# A nanobody against NrdI, mutation by mutation

The starting design is a nanobody that lays its CDR3 loop along a strand of NrdI from Escherichia coli O7:K1.

Target sequence: MSQLVYFSSSSENTQRFIERLGLPAVRIPLNERERIQVDEPYILIVPSYGGGGTTGAVPRQVIRFLNDEHNRALLRGVIASGNRNFGEAYGRAGDVIARKCGVPWLYRFELMGTQSDIENVRKGVTEFWQRQPQNA

Starting nanobody: EVQLLESGGGEVQPGGSLRLSCAASGFTVSKYDVHWYRQAPGKQREWVSTIYTNGSTNYAESVKGRFTISRDNAKNTLYLQMSSLRAEDTAVYYCARGDGNNNIASVWGQGTLVTVKP

Computed backbone of the complex, before any changes:
Amino acid sequence: MSQLVYFSSSSENTQRFIERLGLPAVRIPLNERERIQVDEPYILIVPSYGGGGTTGAVPRQVIRFLNDEHNRALLRGVIASGNRNFGEAYGRAGDVIARKCGVPWLYRFELMGTQSDIENVRKGVTEFWQRQPQNA
Amino acid sequence: EVQLLESGGGEVQPGGSLRLSCAASGFTVSKYDVHWYRQAPGKQREWVSTIYTNGSTNYAESVKGRFTISRDNAKNTLYLQMSSLRAEDTAVYYCARGDGNNNIASVWGQGTLVTVKP
């Protein structure tokens, strides 16, 4: 069983990515005063902000969600979108979250993602929760 | 043909150290994000550490400060230096290779068993 949690800004690029994935997902609210808690291990899908700098790369709503120790303890990996015009800072929110929370940075894509990104993420997220290969 | 072959597993006492090796063939280890995962008996596989193409590293919280991932580009080999080992580190350890932006779909080795016994 897989769980996805995501945040999408007012541009809705990440929302469109999630809709194309076709997997169940829980949205972190845009409204910073709203809080949610999750009950199961999850993969987080987030956009990167901040124009390539180290500060501001992670949306504030995501920071608040992960500052809740209950939510942070259930995080198992992060997928991040970015803009390749920022070079090595492309998808920086993924790196920041992965380092601070001790989880893998699983995938990177631009903006809304290509069809290949959708297929890779859909397959990969589904398989991420599976038991080891049968040749074990 | 892309292959990964782990070695260096064995029995060790709590507090001990081991170095795992992963010999890569069919690709250049420095050109890919490469990872260590582990799977304890009856558990789901668990991510342990990654070394990225740019040389930066990351670790699962449970091993941070005790394990060090590294690579030797001349030998085309990935390493995991484990220290301060605990019983809960007992698992089969696997190395894995990502593919560009995609670190979910990985090529896997056969694994090497690490047993931490009192």

CDR3 residues 101–104 run beside target residues W105–R108, while CDR2 meets the target helix at R99. In the binder's framework, W47 rests on target G102, V103 and P104, and Q39 touches target Q132. Numbering is sequential along each chain, not an antibody scheme, and all mutations are in the binder.

All structures and binding effects here are computed, not measured, and may be mistaken. Each trial is compared with the reference, the best design so far.

## The target strand and helix

Problem 1: In CDR3, N103 hydrogen-bonds to the backbone of target W105 and L106, while I104 touches target L106, Y107 and G124. What does N103P+I104F do?

Solution: It scores below the reference. F104 reaches target I79 and V121, but the binder shifts and loses its backbone bonds to the strand. Proline lacks both a backbone NH and an amide side chain, which probably breaks the pairing.

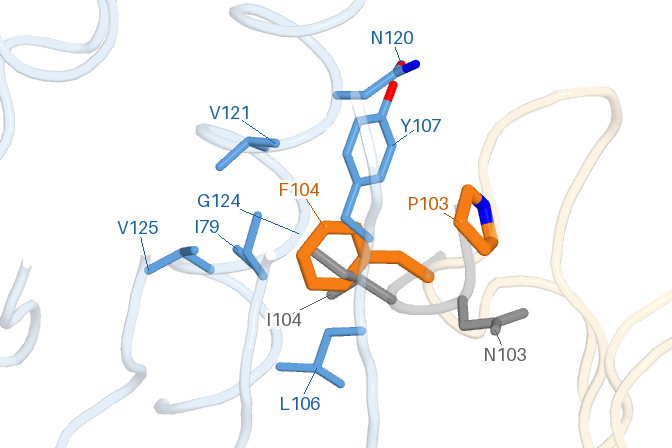
N103P+I104F near target I79, L106 and Y107, with old side chains gray, new ones orange and target residues blue. In every panel, a dashed line is a polar contact in that particular model; the text follows the consensus of the predictions, so the two can differ.

Problem 2: N102 lies against target Y107, as does I104. How does N102L+I104F fare?

Solution: The predicted effect is strongly negative, with no reliable placement of the binder. The loop may need a small polar residue at 102, though this pair cannot establish that.

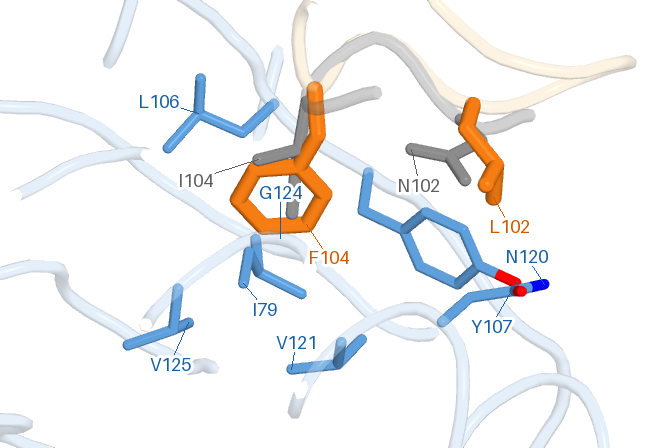
N102L+I104F near target I79, L106 and Y107.

Problem 3: In CDR2, S56 and the backbone of T57 hydrogen-bond to target R99. What about S56Q+T57E?

Solution: It scores about level, so the reference stays. Q56 bonds to and rests against target R99, while E57 loses contact. Gains elsewhere, including Y52 against target W105, may offset the loss.

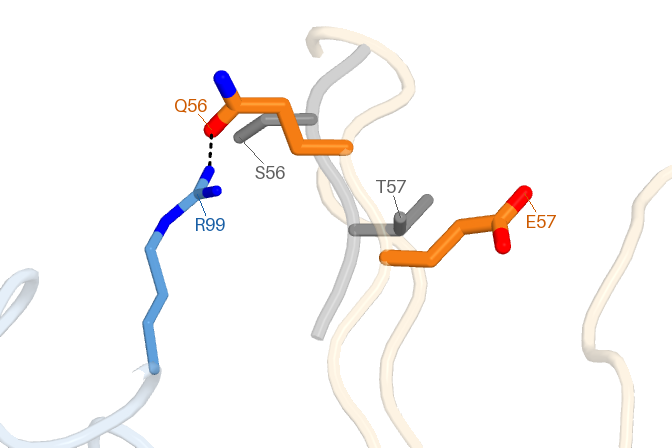
S56Q+T57E beside target R99.

Problem 4: N101 pairs backbone to backbone with target R108, and N103 with target L106. What follows from N101W+N103S?

Solution: Affinity is expected to fall sharply, and the binding position becomes uncertain. Tryptophan may crowd the loop, and serine may be too short to reach the backbone of target W105.

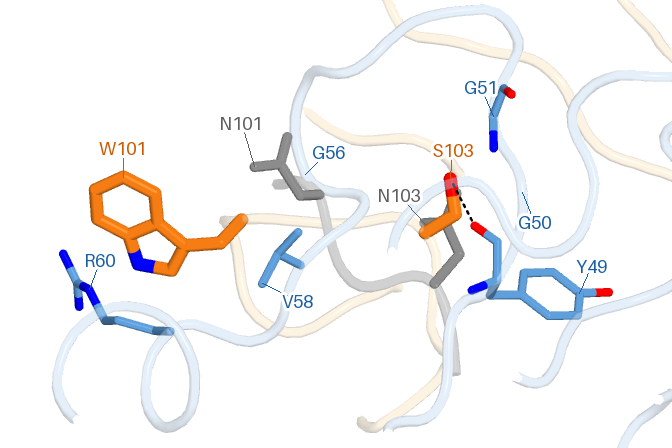
N101W+N103S, with the reference overlaid on the variant's pose, near target Y49, V58 and R60.

Problem 5: V29 in CDR1 has no lasting contact, S56 bonds to target R99, and N103 and I104 pair with target L106. How does V29I+S56D+N103P+I104F compare?

Solution: It scores far below the reference, without a dependable structure. The pair from trial 1 probably contributes, but the further drop is unexplained.

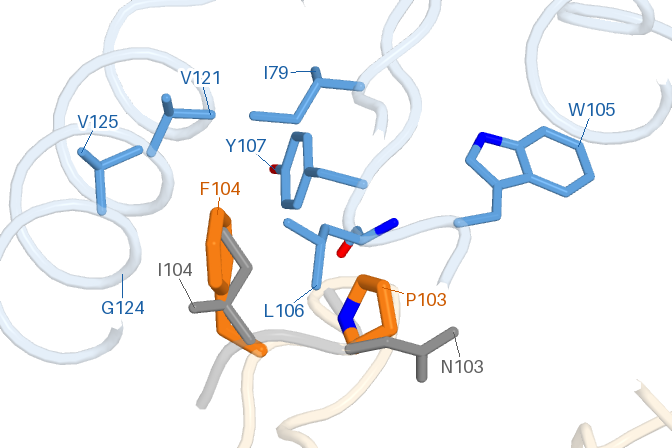
N103P+I104F near target W105, L106 and Y107.

Problem 6: S56 meets target R99, and N102 meets target Y107. What does S56D+N102F bring?

Solution: The predicted effect is strongly negative, and the docking is unclear. As in trial 2, a hydrophobic residue replaces N102, making that mutation the likelier cause.

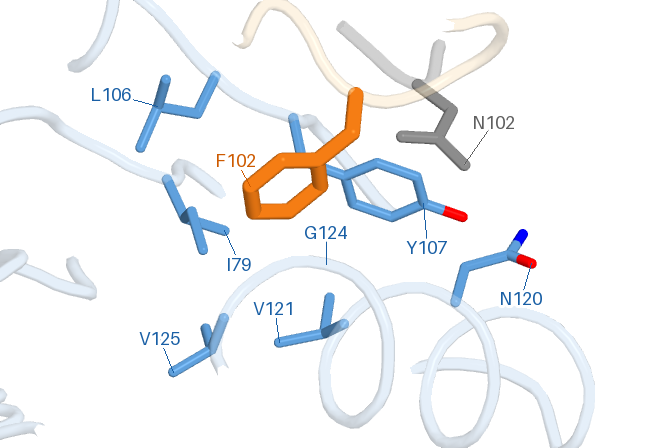
N102F near target L106, Y107 and N120.

Problem 7: N101 pairs with and leans on target R108, while I104 sits among target L106, Y107 and G124. What about N101G+I104F?

Solution: It scores above the reference and replaces it. Both positions keep their backbone bonds, and F104 adds target I79, V125 and F128. The ring probably fills the hydrophobic pocket between strand and helix more fully, while glycine may ease the loop's bend. Their contributions cannot be separated.

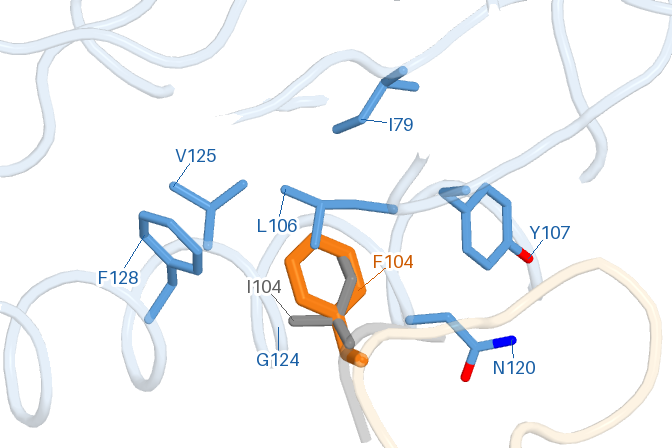
I104F among target I79, L106, Y107, V125 and F128.

## The loops around the interface rim

Problem 8: S56 now only grazes target R99. K31 and D33 in CDR1 and A105 in CDR3 have no stable target partner. How does K31S+D33N+S56D+A105P fare?

Solution: It is expected to enhance affinity, and all four mutations carry forward. D56 forms a salt bridge with target R99, and framework R45 meets target P133. Charge pairing is a plausible reason, although the other three mutations could shape the loops without touching the target.

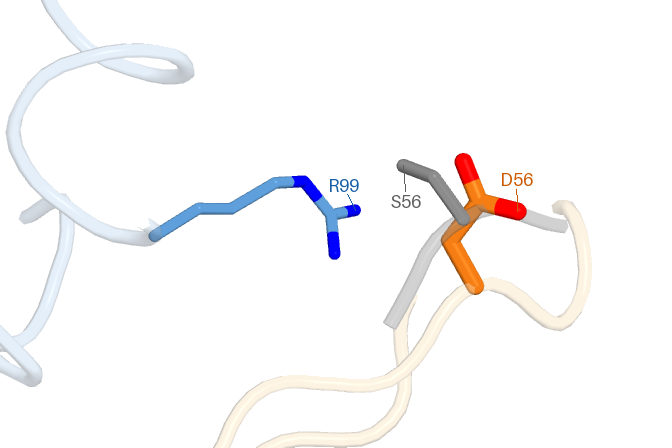
S56D beside target R99.

Problem 9: The binder's D99 and G100, in CDR3, make no sustained contact. What does D99E+G100A do?

Solution: The predicted effect is negative. Neither new residue engages the target. Framework Q39 gains contacts with target R131 and Q132, but N58 and K64 lose theirs with target R99. A changed loop shape may tilt the binder.

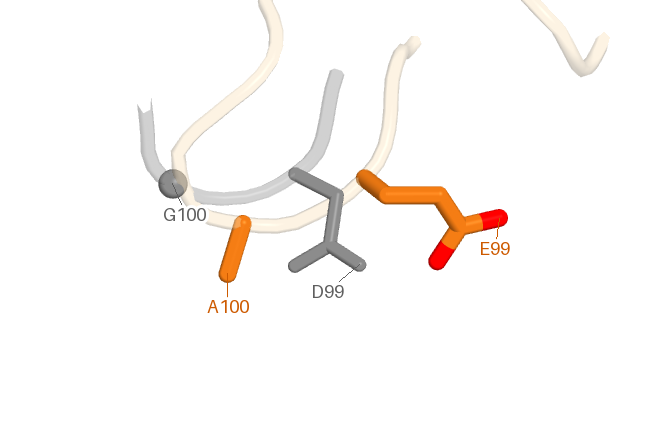
D99E+G100A, with no target residue close enough to draw.

## The pocket and its neighbors

Problem 10: N103 bonds to the target strand, and F104 occupies the pocket beside it. What follows from N103F+F104S?

Solution: It scores far below the reference, with no convincing placement. The pair removes a hydrogen-bonding amide and a pocket-filling ring, and either loss could be responsible.

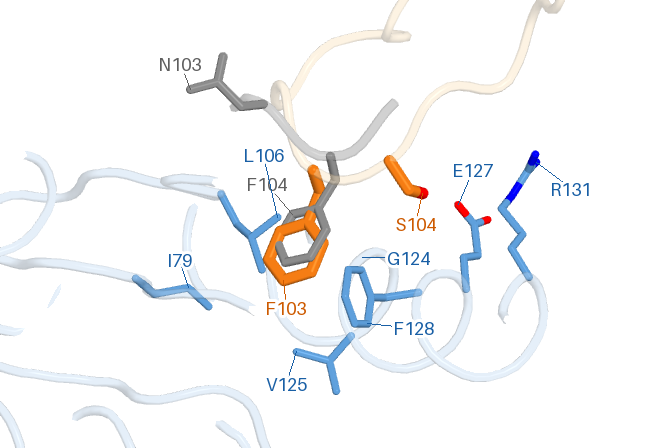
N103F+F104S near target I79, L106 and F128.

Problem 11: G101 pairs with target R108, and F104 reaches target I79 and F128. How does G101V+F104L compare?

Solution: It is expected to reduce affinity greatly, and the complex is poorly defined. Branched valine may restrict the loop, while leucine may fill less of the pocket.

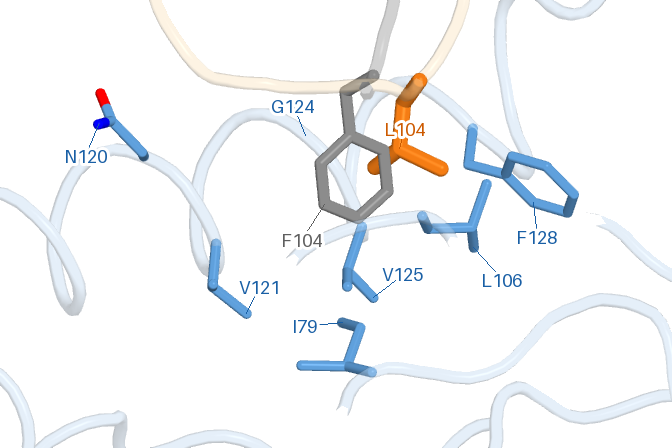
F104L near target I79, L106 and F128.

Problem 12: In CDR2, Y52 touches target W105, and D56 and T57 hold target R99. F104 fills the pocket. What about Y52W+D56Q+T57W+F104M?

Solution: The predicted effect is strongly negative, leaving no trustworthy pose. The lost charge, two bulky tryptophans and a flexible replacement for the ring could all contribute.

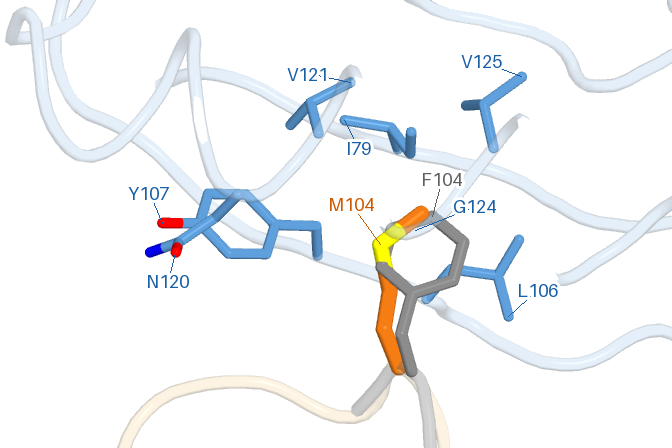
F104M near target I79, L106 and Y107.

## CDR1 and the flanks of CDR3 and CDR2

Problem 13: Neither S31 nor P105 has a regular target contact. What does S31R+P105A do?

Solution: The predicted effect is roughly neutral, and the reference stays. Neither new residue engages the target, while F104 trades target F128 for V121. This suggests that S31 and P105 are dispensable.

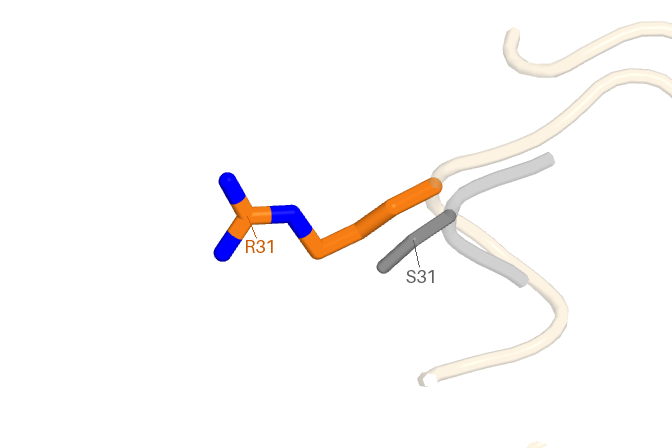
S31R, with no target residue close enough to draw.

Problem 14: V34 in CDR1 and G98 in CDR3 also lack lasting contacts. How does V34M+G98S fare?

Solution: It scores above the reference and takes its place. The contacts are unchanged and do not explain this. Better internal packing or loop support is possible.

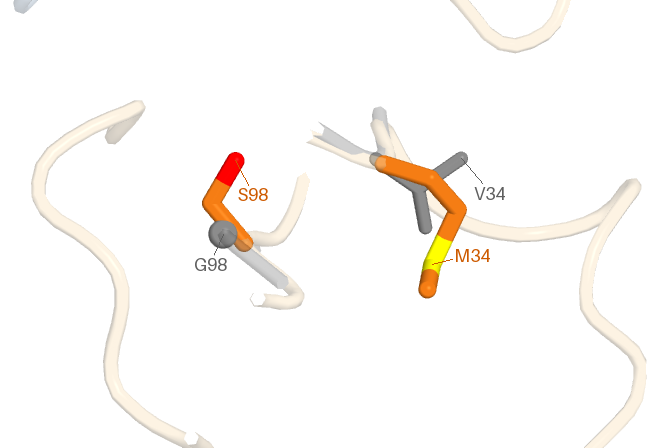
V34M+G98S, with no target residue close enough to draw.

Problem 15: N102 rests on target Y107, and S106 brushes target A136. What does N102L+S106F bring?

Solution: Affinity is expected to drop steeply, and the binder has no settled position. Suspicion again falls on a hydrophobic residue at 102, though S106F may contribute.

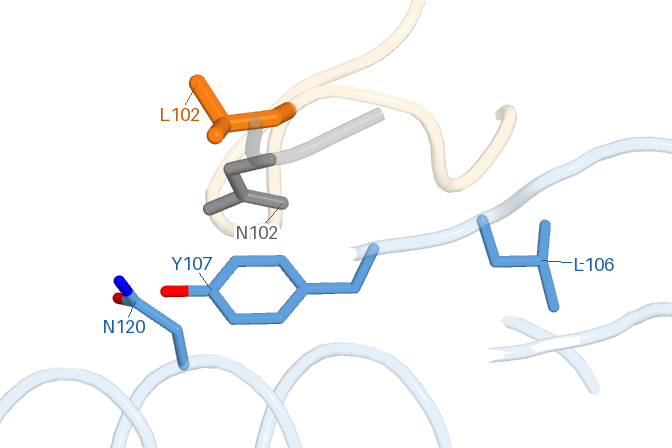
N102L near target L106, Y107 and N120.

Problem 16: Y52 grazes target W105, D99 has no stable partner, and G101 and N103 pair with the target strand. What follows from Y52M+D99E+G101N+N103P?

Solution: It scores far below the reference, without a reliable complex. N101 pairs with the strand in the starting design, so proline at 103 is a likelier cause. D99E also appears in the unfavorable trial 9.

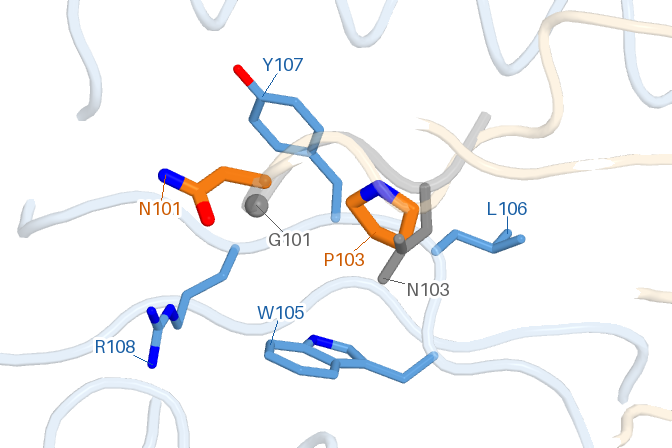
G101N+N103P along target W105, L106, Y107 and R108.

Problem 17: In CDR2, Y52 and Y59 lightly touch target W105 and G102, respectively. How does Y52V+Y59Q compare?

Solution: It scores about the same and is not kept. Both light contacts persist. T57 and N58 lose bonds to the target helix, perhaps balanced by new ones from R45 to the backbone of target F128 and Q130.

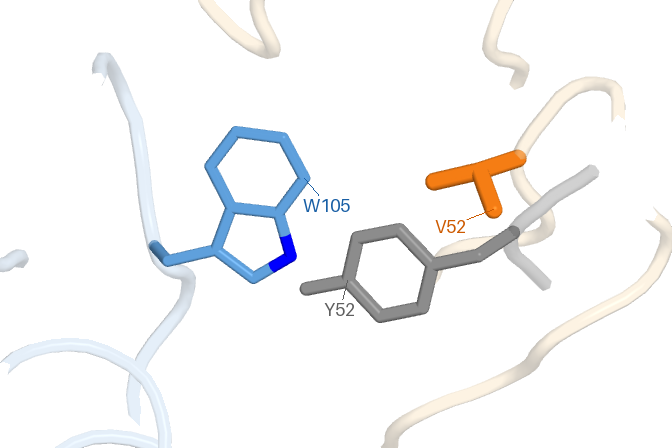
Y52V beside target W105.

## The whole interface

The best design comes from trial 14. It carries K31S+D33N+V34M+S56D+G98S+N101G+I104F+A105P and scores far above the start, with a confidently predicted interface.

Final nanobody: EVQLLESGGGEVQPGGSLRLSCAASGFTVSSYNMHWYRQAPGKQREWVSTIYTNGDTNYAESVKGRFTISRDNAKNTLYLQMSSLRAEDTAVYYCARSDGGNNFPSVWGQGTLVTVKP

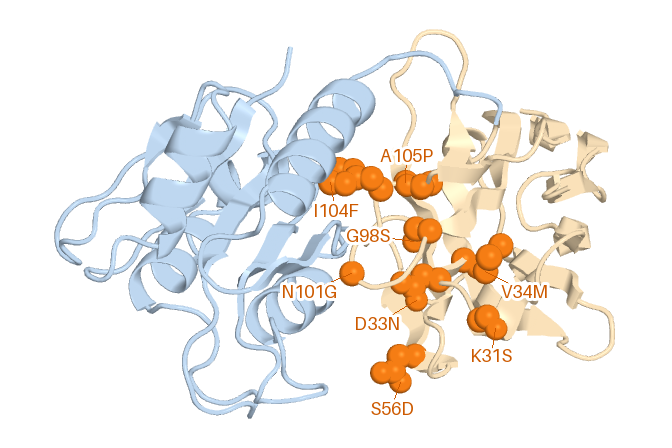
The final complex, with the target pale blue, the binder pale orange and side chains that differ from the start as orange spheres.

The predictions favor a CDR3 that pairs its backbone with target L106 and R108. That means glycine at binder position 101, asparagines at 102 and 103, and phenylalanine at 104 in the pocket lined by target I79, L106, Y107, V125 and F128. In CDR2, they favor an acidic D56 facing target R99, supported by hydrogen bonds from T57 and N58. The framework's aromatic W47 covers target G102–P104, and binder M34 and S98 help as a pair without steady target contact.

The predictions argue against hydrophobic residues at binder position 102, replacing N103, bulky or branched residues at 101, and giving up the ring at 104. Each warning rests on combined mutations, so the repeated patterns at 102, 103 and 104 deserve more weight than any single trial.